An aspartate on a surface loop, flanked by short, glycine-bearing loops and neighbouring strands, marks the site where a nanobody is modelled against an adhesion domain protein from Aeromonas. All structures and binding effects here are computed, not measured, and may be mistaken.

Target sequence: MKKNILALTALMVLSATAHAELKDSENTLHINGKVVLDGCAFEDGTIEGKVLNLELGEVSLASVKKAPTDIFATIGGDSSTALVCPPGIASVKMAFTPAADSYKGDVLLNIKESAEGGAAGVGFKVKAALGADLTGVDWIDFSNPEIKQVSVSENGKVDMIFGANYALSDELSNSKPGDVEANLPFVLSYM

Starting nanobody: QVQLVESGGGLVQPGGSLRLSCAASGFTFSGLYMNWYRQVPGQGLEWVTSIRTDGYPNYADSVKGRFTVSRDNPKSTVSLQMNSLKPEDTGVYYCMARPVTGVGLPHWGQGTQVTVSS

Computed backbone of the complex, before any changes:
């Protein structure tokens, strides 16, 4: 919470002629505030509110029922998911903050399930890497997501890469094909 | 058909240098996020370095300052200059390509052996 005091400079008016015995009124305007550093920005200049779009292709429901062992689609490895950090930032943390009703374990739930044409019983598993690649990284457990952290290089750049695959969020008998979409909020913190 | 072929591995003494190369074919190389991994005996795959489509690199802490990755997009190659090599750098080094966006499994090379020993 920040209180900014907007203030006007008090002007002392000197009465040099008609009011020689009148005392000047001396007053003070107190001005205070706080200037803070911005954190890192995406290479396009976005500081917050960035939306990264990870598009998956079509897959058969039969393929989804086989538990995913590999990443199906990725985003990252170019400037679209990269951060530029000002001098003085030593590290970046990434924390996932999914809404409590948006996941079941390590599966993000389909926000289109109730919409016309929406899939039922299907969602996504997600992997993320900060300053590294995704091979060997575990699927995010959304009930207790791991915080990622990396030191900022001398060049001030930090790369992110995300990978996803389809996954069942319910028993197969309750599943139907259709559109699948999910949102995964995350917070970047700087030290 | 997409292929990655590593070369330049060999036997070197501690403190020595090697330069690995990875040649790619059958792909639009400028759209690939390129990686080096290594298989150290008795351990799983270890990420070593990555290089963005525009040439910006990332390194694992264990190799930072000693290894330099580079790419030549017109020639469809990635190189890994390894300096000040240590016995713990011994392993099979794999080149791996990942599309920047889109669907698909990553592509792996067959690997090249690096041995650092007296």

Residues are numbered sequentially along each chain, not by an antibody scheme. The aspartate is target D133, which forms a salt bridge with binder R98 and touches binder Y33, N35 and Y37. The binder's CDR3 makes backbone hydrogen bonds to target F72, T74 and G76, while CDR2 lies against target K157 and D159. Each variant is made from the baseline, the best design up to that point.

The N58Y variant, modelled in complex with the target, is seemingly a weaker binder. In the baseline, N58 in CDR2 hydrogen-bonds to target D159. Tyrosine replaces a small amide with a bulky ring, but the variant has no reliable pose to show how the ring sits. The starting design remains the baseline.

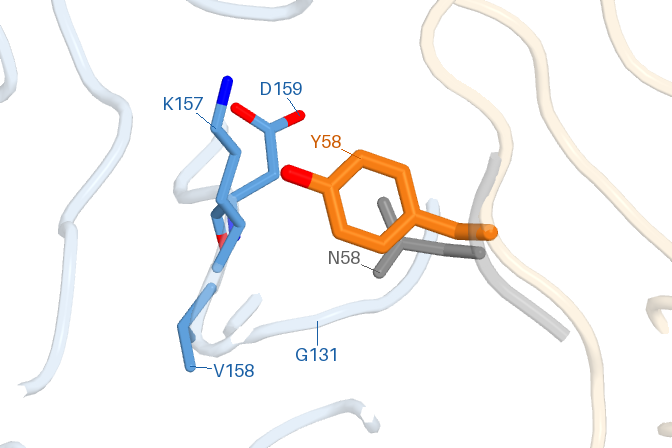
N58Y near target G131, K157, V158 and D159, with the old side chain in gray, the new one in orange and target residues in blue. The close-ups each come from a single predicted structure, whose polar contacts are dashed; the text counts only contacts that most of the models share.

For the Y56S and G104L variant, the predicted affinity declines sharply. Binder Y56 hydrogen-bonds to target S153 and the K157 backbone and rests against N155 and K157, a span that serine is probably too short to cover. Binder G104 pairs with the backbone of target F72. The model cannot place the variant with confidence, and neither mutation is kept.

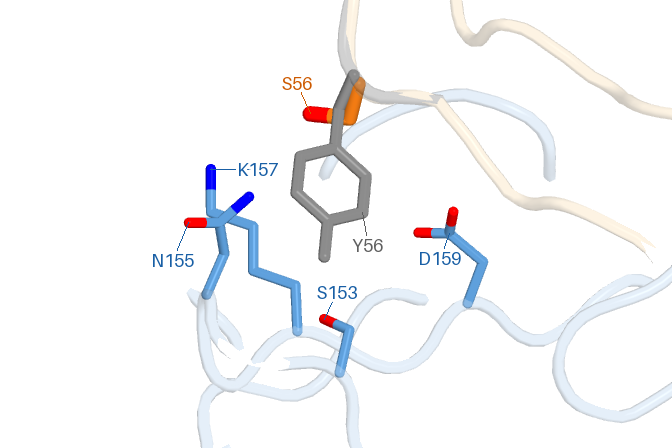
Y56S, superimposed on the baseline pose, with target S153, N155, K157 and D159.

Judged against the baseline, V100T confers essentially no change in predicted binding. Threonine is close to valine in shape, and it keeps this CDR3 position's backbone hydrogen bond to target G76 and its contact with D78, while also touching G77. The added hydroxyl finds no hydrogen-bonding partner on the target, and the baseline stands.

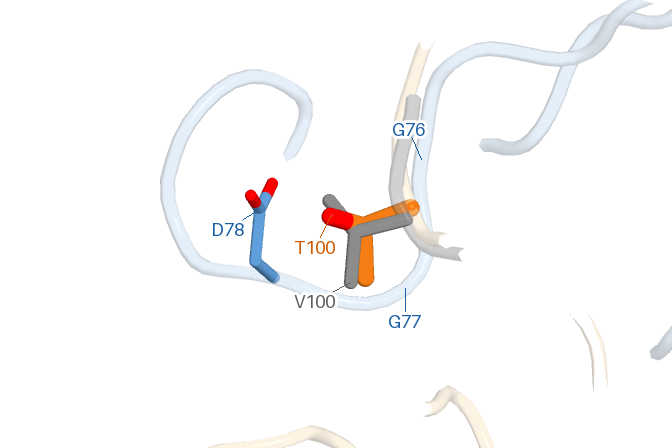
V100T beside target G76, G77 and D78.

In silico, T53G with N58L should lower affinity substantially. Binder T53 makes a backbone hydrogen bond to target G77, and glycine may loosen that part of CDR2. Leucine cannot replace the hydrogen bond from binder N58 to target D159. No dependable pose emerges to distinguish these explanations, and both mutations are dropped.

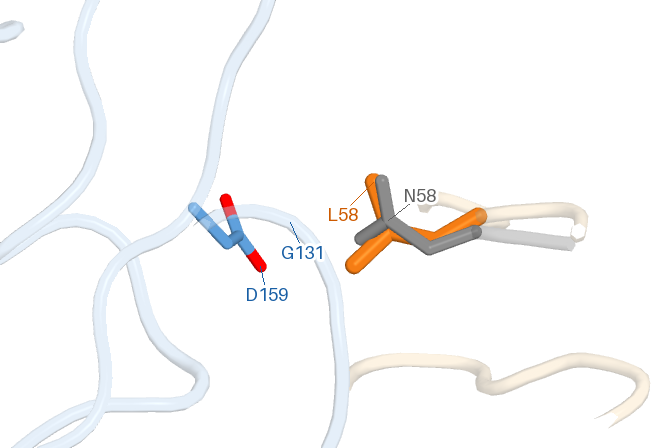
N58L with target G131 and D159.

The V100T and V103K variant is seemingly a much weaker binder in the model and is set aside. Because V100T alone is neutral, V103K is the likelier cause. Binder V103 lies against target L56 and F72, a hydrophobic patch that would be expected to suit a charged lysine poorly, although the variant's own pose is unresolved.

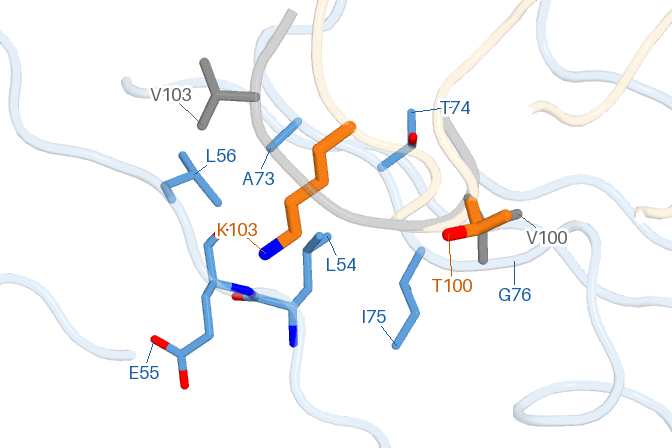
V103K and V100T, superimposed on the baseline pose, near target L56, A73, T74, I75 and G76.

For the R52W and T53S variant, the computed affinity falls steeply. Binder R52 forms salt bridges with target E43 and D159 and runs along G77, D78 and S79, though it also comes near the like-charged K157. A rigid indole may fit this polar space badly, and serine removes a methyl group next door. With no trustworthy pose the two effects cannot be separated, and the baseline is unchanged.

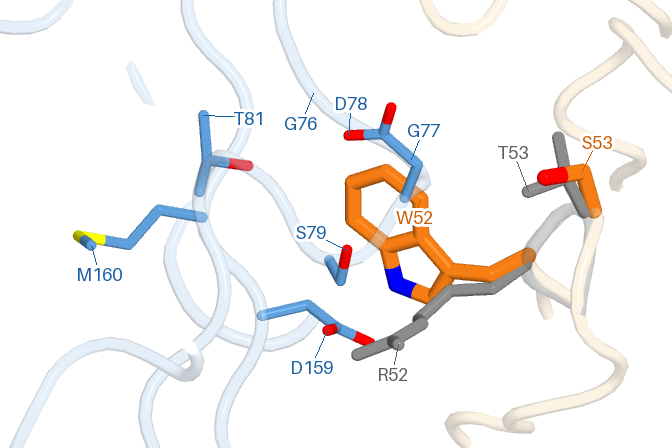
R52W and T53S, superimposed on the baseline pose, with target G77, D78, S79 and D159.

Relative to the baseline, Y33Q with G104E confers greatly diminished predicted binding. Binder Y33 in CDR1 sits among target G77, D133 and I161, and glutamine lacks its broad aromatic face. Glutamate at binder position 104 also brings negative charge to an acidic site. Either could explain the lack of a clear docking position, and neither is retained.

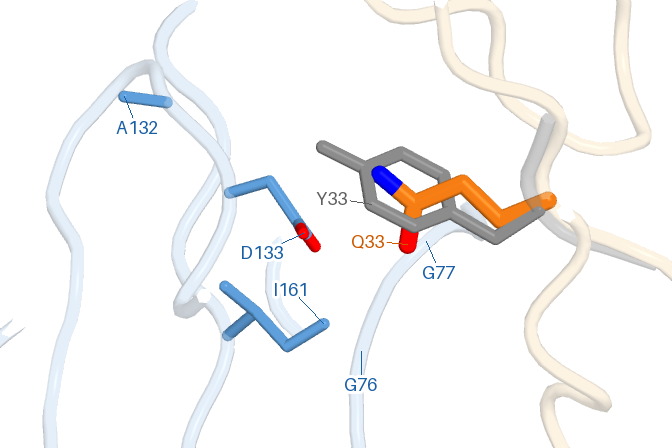
Y33Q, superimposed on the baseline pose, among target G77, A132, D133 and I161.

In silico, Y33R with G102D should reduce affinity markedly. Arginine might seem a match for target D133, but it gives up the ring that touches I161, and binder R98 already pairs with that aspartate. Binder G102 bonds to the backbone of target T74, where a charged side chain may be hard to accommodate. The pose is uncertain, and the pair is discarded.

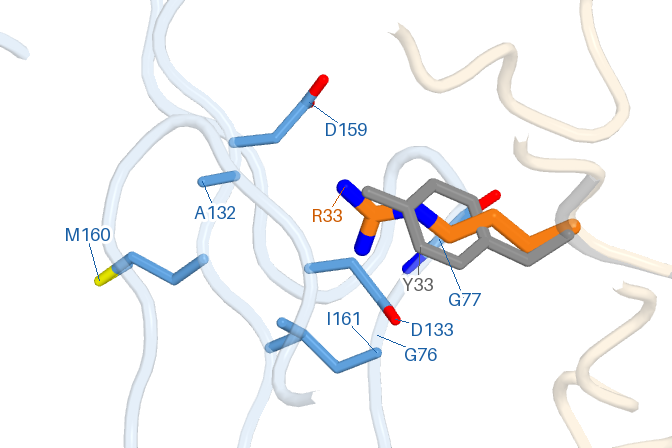
Y33R, superimposed on the baseline pose, near target G77, D133, D159 and I161.

The modelled Y33P and T101R variant appears to be a far weaker binder. Proline removes the aromatic ring and constrains the CDR1 backbone, while arginine puts a long, charged side chain where binder T101 meets the hydrophobic target I75. The complex is too uncertain to assign the loss to either, and the starting design is still the baseline.

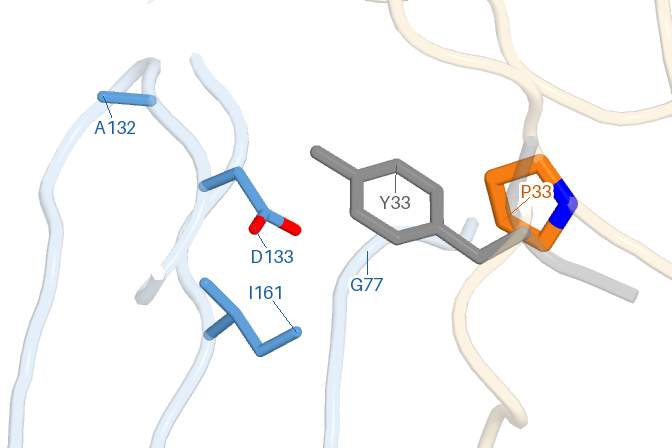
Y33P with target G77, A132, D133 and I161.

For the V100T and G104Y variant, the predicted affinity improves greatly. Binder Y104 keeps the backbone hydrogen bond to target F72 and adds side-chain packing against I71 and T74, which glycine cannot offer. Binder T100 gives up its backbone bond to target G76 but touches G77 and hydrogen-bonds to D78. Elsewhere, binder N35 replaces Y37 as a hydrogen-bond partner of target D133, and binder T53 loses its backbone bond to G77.

Since V100T alone is neutral, the tyrosine probably supplies most of the gain, though the two may cooperate. This variant becomes the baseline.

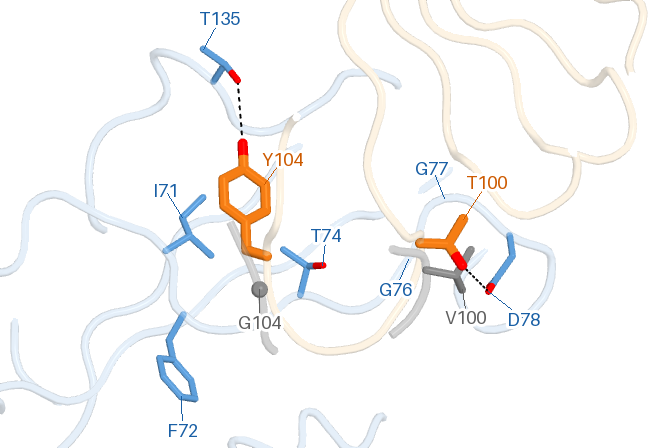
V100T and G104Y with target I71, F72, T74, G77 and D78.

Against the new baseline, R52N with T100F confers much poorer predicted binding. Asparagine cannot form the salt bridges from binder R52 to target E43 and D159. Phenylalanine removes the hydroxyl that bonds to target D78 and may crowd the loop at G77. No credible pose shows which change matters, and neither is carried forward.

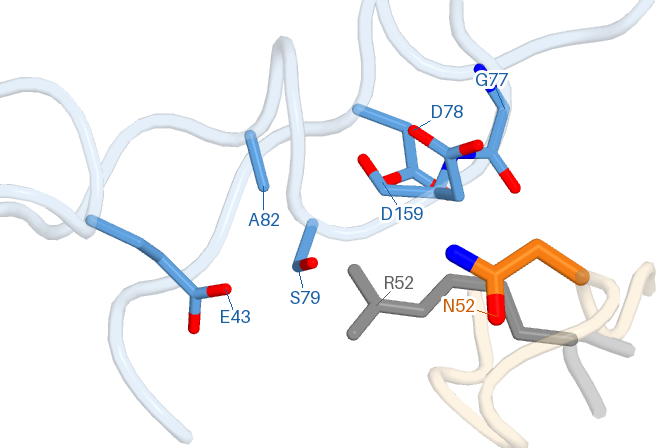
R52N near target E43, G77, D78, S79 and D159.

In silico, N58Y with V103I should raise affinity. Binder position 58 trades a hydrogen bond to target D159 and a contact with G131 for a ring lying along K157, V158 and D159. Binder I103 settles against target F72, which valine only grazes in the baseline. Binder Y33 gains a hydrogen bond to D159, and T101 regains contact with target I75. Binder R52 now touches target S79 but loses its salt bridge to D159, and T100 loses its bond to D78.

N58Y alone is unfavorable in the starting design, so either it depends on the surrounding mutations or V103I carries the gain. Both enter the baseline.

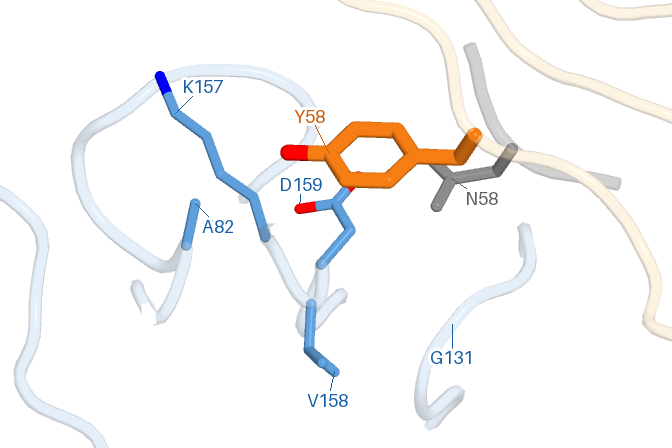
N58Y alongside target G131, K157, V158 and D159.

Modelled with the target, the Y33F and Y104V variant is seemingly a much weaker binder. Phenylalanine keeps the ring at binder position 33 but lacks the hydroxyl that now bonds to target D159. Valine at binder position 104 probably cannot cover target I71 and T74 as tyrosine does. The variant has no well-defined pose and is not kept.

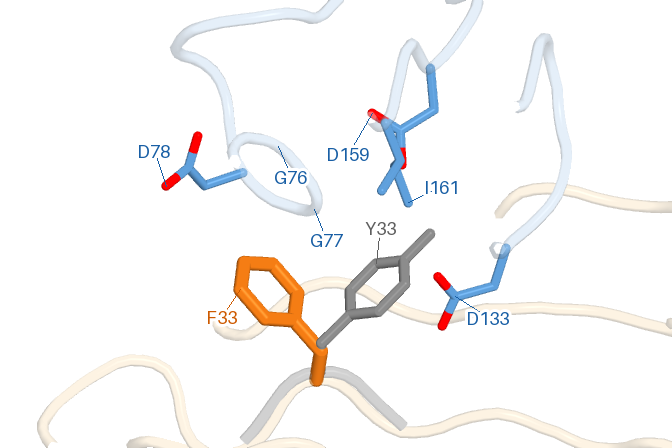
Y33F, superimposed on the baseline pose, with target G77, D133, D159 and I161.

For the R98H and T100N variant, the computed affinity drops sharply. Binder R98 hydrogen-bonds to target T74 and forms the salt bridge to D133, roles that a shorter, mostly neutral histidine is unlikely to fill. Asparagine also changes the shape of the binder residue resting on target G77 and D78. The pose is unreliable, the cause remains open, and the baseline holds.

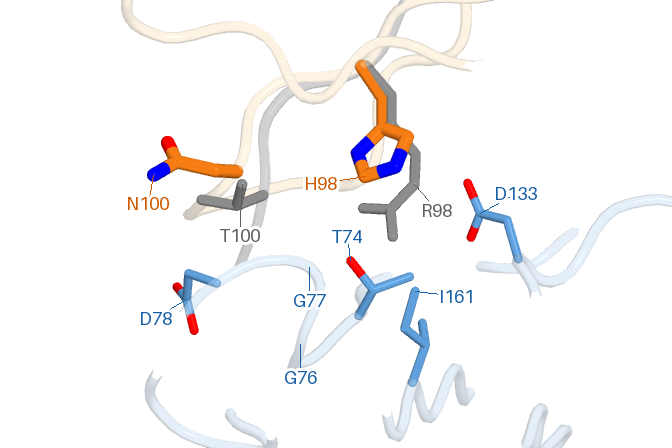
R98H and T100N, superimposed on the baseline pose, near target T74, G77, D78 and D133.

Compared with the baseline, Y33L with Y56Q confers far weaker predicted binding. Leucine offers neither the flat ring that meets target G77, D133 and I161 nor a hydroxyl for D159. Glutamine removes the binder ring that lies on target K157 and bonds to its backbone. The model settles on no firm pose, and both tyrosines stay.

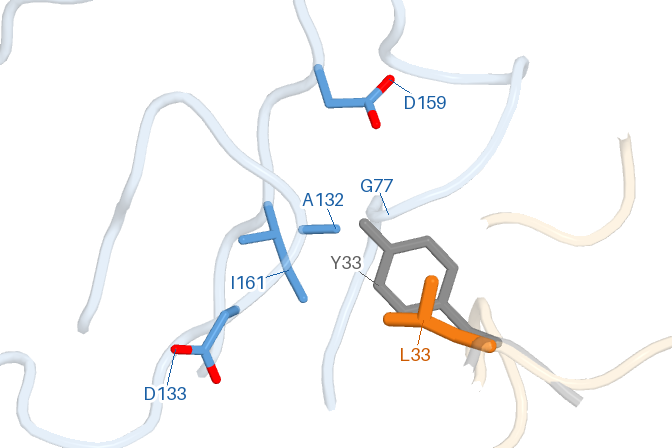
Y33L among target G77, D133, D159 and I161.

In silico, R52S should increase affinity. Binder R52 holds a salt bridge to target E43 and touches D78 and S79, but remains close to the positive K157, whereas serine only brushes G77 and D159. Binder Y33 exchanges its hydrogen bond to D159 for one to the backbone of target G131, which binder S50 also engages, and binder T53 recovers its backbone bond to G77. Binder Y37 loses a hydrogen bond to target T135, and W47 loses contact with G131.

Removing bulk and charge repulsion plausibly lets CDR2 sit closer. Asparagine also removes the charge, but it is tested only with T100F, which may mask any benefit. R52S joins the baseline.

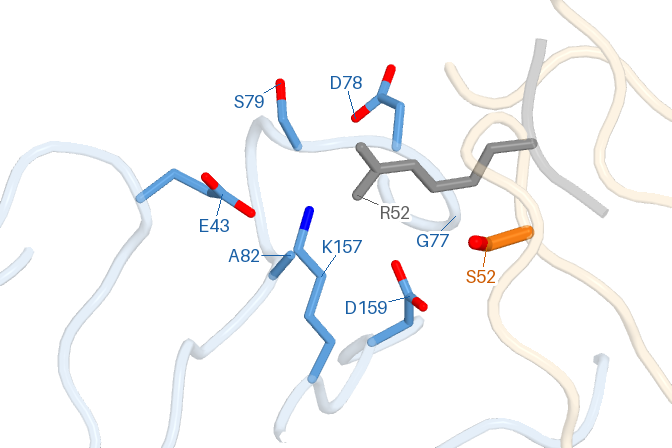
R52S with target E43, G77, D78, K157 and D159.

The best design overall carries R52S, N58Y, V100T, V103I and G104Y. It has a confidently modelled interface and is predicted to bind far better than the starting nanobody.

Final sequence: QVQLVESGGGLVQPGGSLRLSCAASGFTFSGLYMNWYRQVPGQGLEWVTSISTDGYPYYADSVKGRFTVSRDNPKSTVSLQMNSLKPEDTGVYYCMARPTTGIYLPHWGQGTQVTVSS

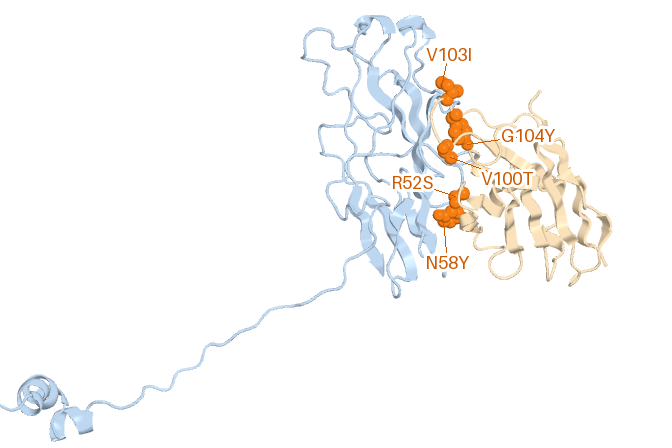
The final complex, with the target in pale blue, the binder in pale orange and the side chains that differ from the start as orange spheres.

The predictions favor a binder that surrounds target D133 with an arginine at position 98 and tyrosines at 33 and 104. In the final model, Y104 stretches from target I71 to hydrogen bonds with D133 and T135, and binder Y37 and W108 also cover T135. CDR3 pairs with the backbone of target F72, T74 and G76, with a compact threonine at 100, glycine at 102 and a branched hydrophobic residue at 103 against F72. In CDR2, the favored arrangement has a small serine at 52, tyrosines at 56 and 58 along target S153 to D159, and D54 forming a salt bridge with target K157.

The predictions argue against replacing the tyrosines at binder positions 33, 56 and 104, shortening R98, or placing charges at 101 to 103, where CDR3 meets target backbone and hydrophobic side chains. Most of these cautions come from paired mutations without a reliable pose, so they are less certain for any single position than the evidence for serine at 52.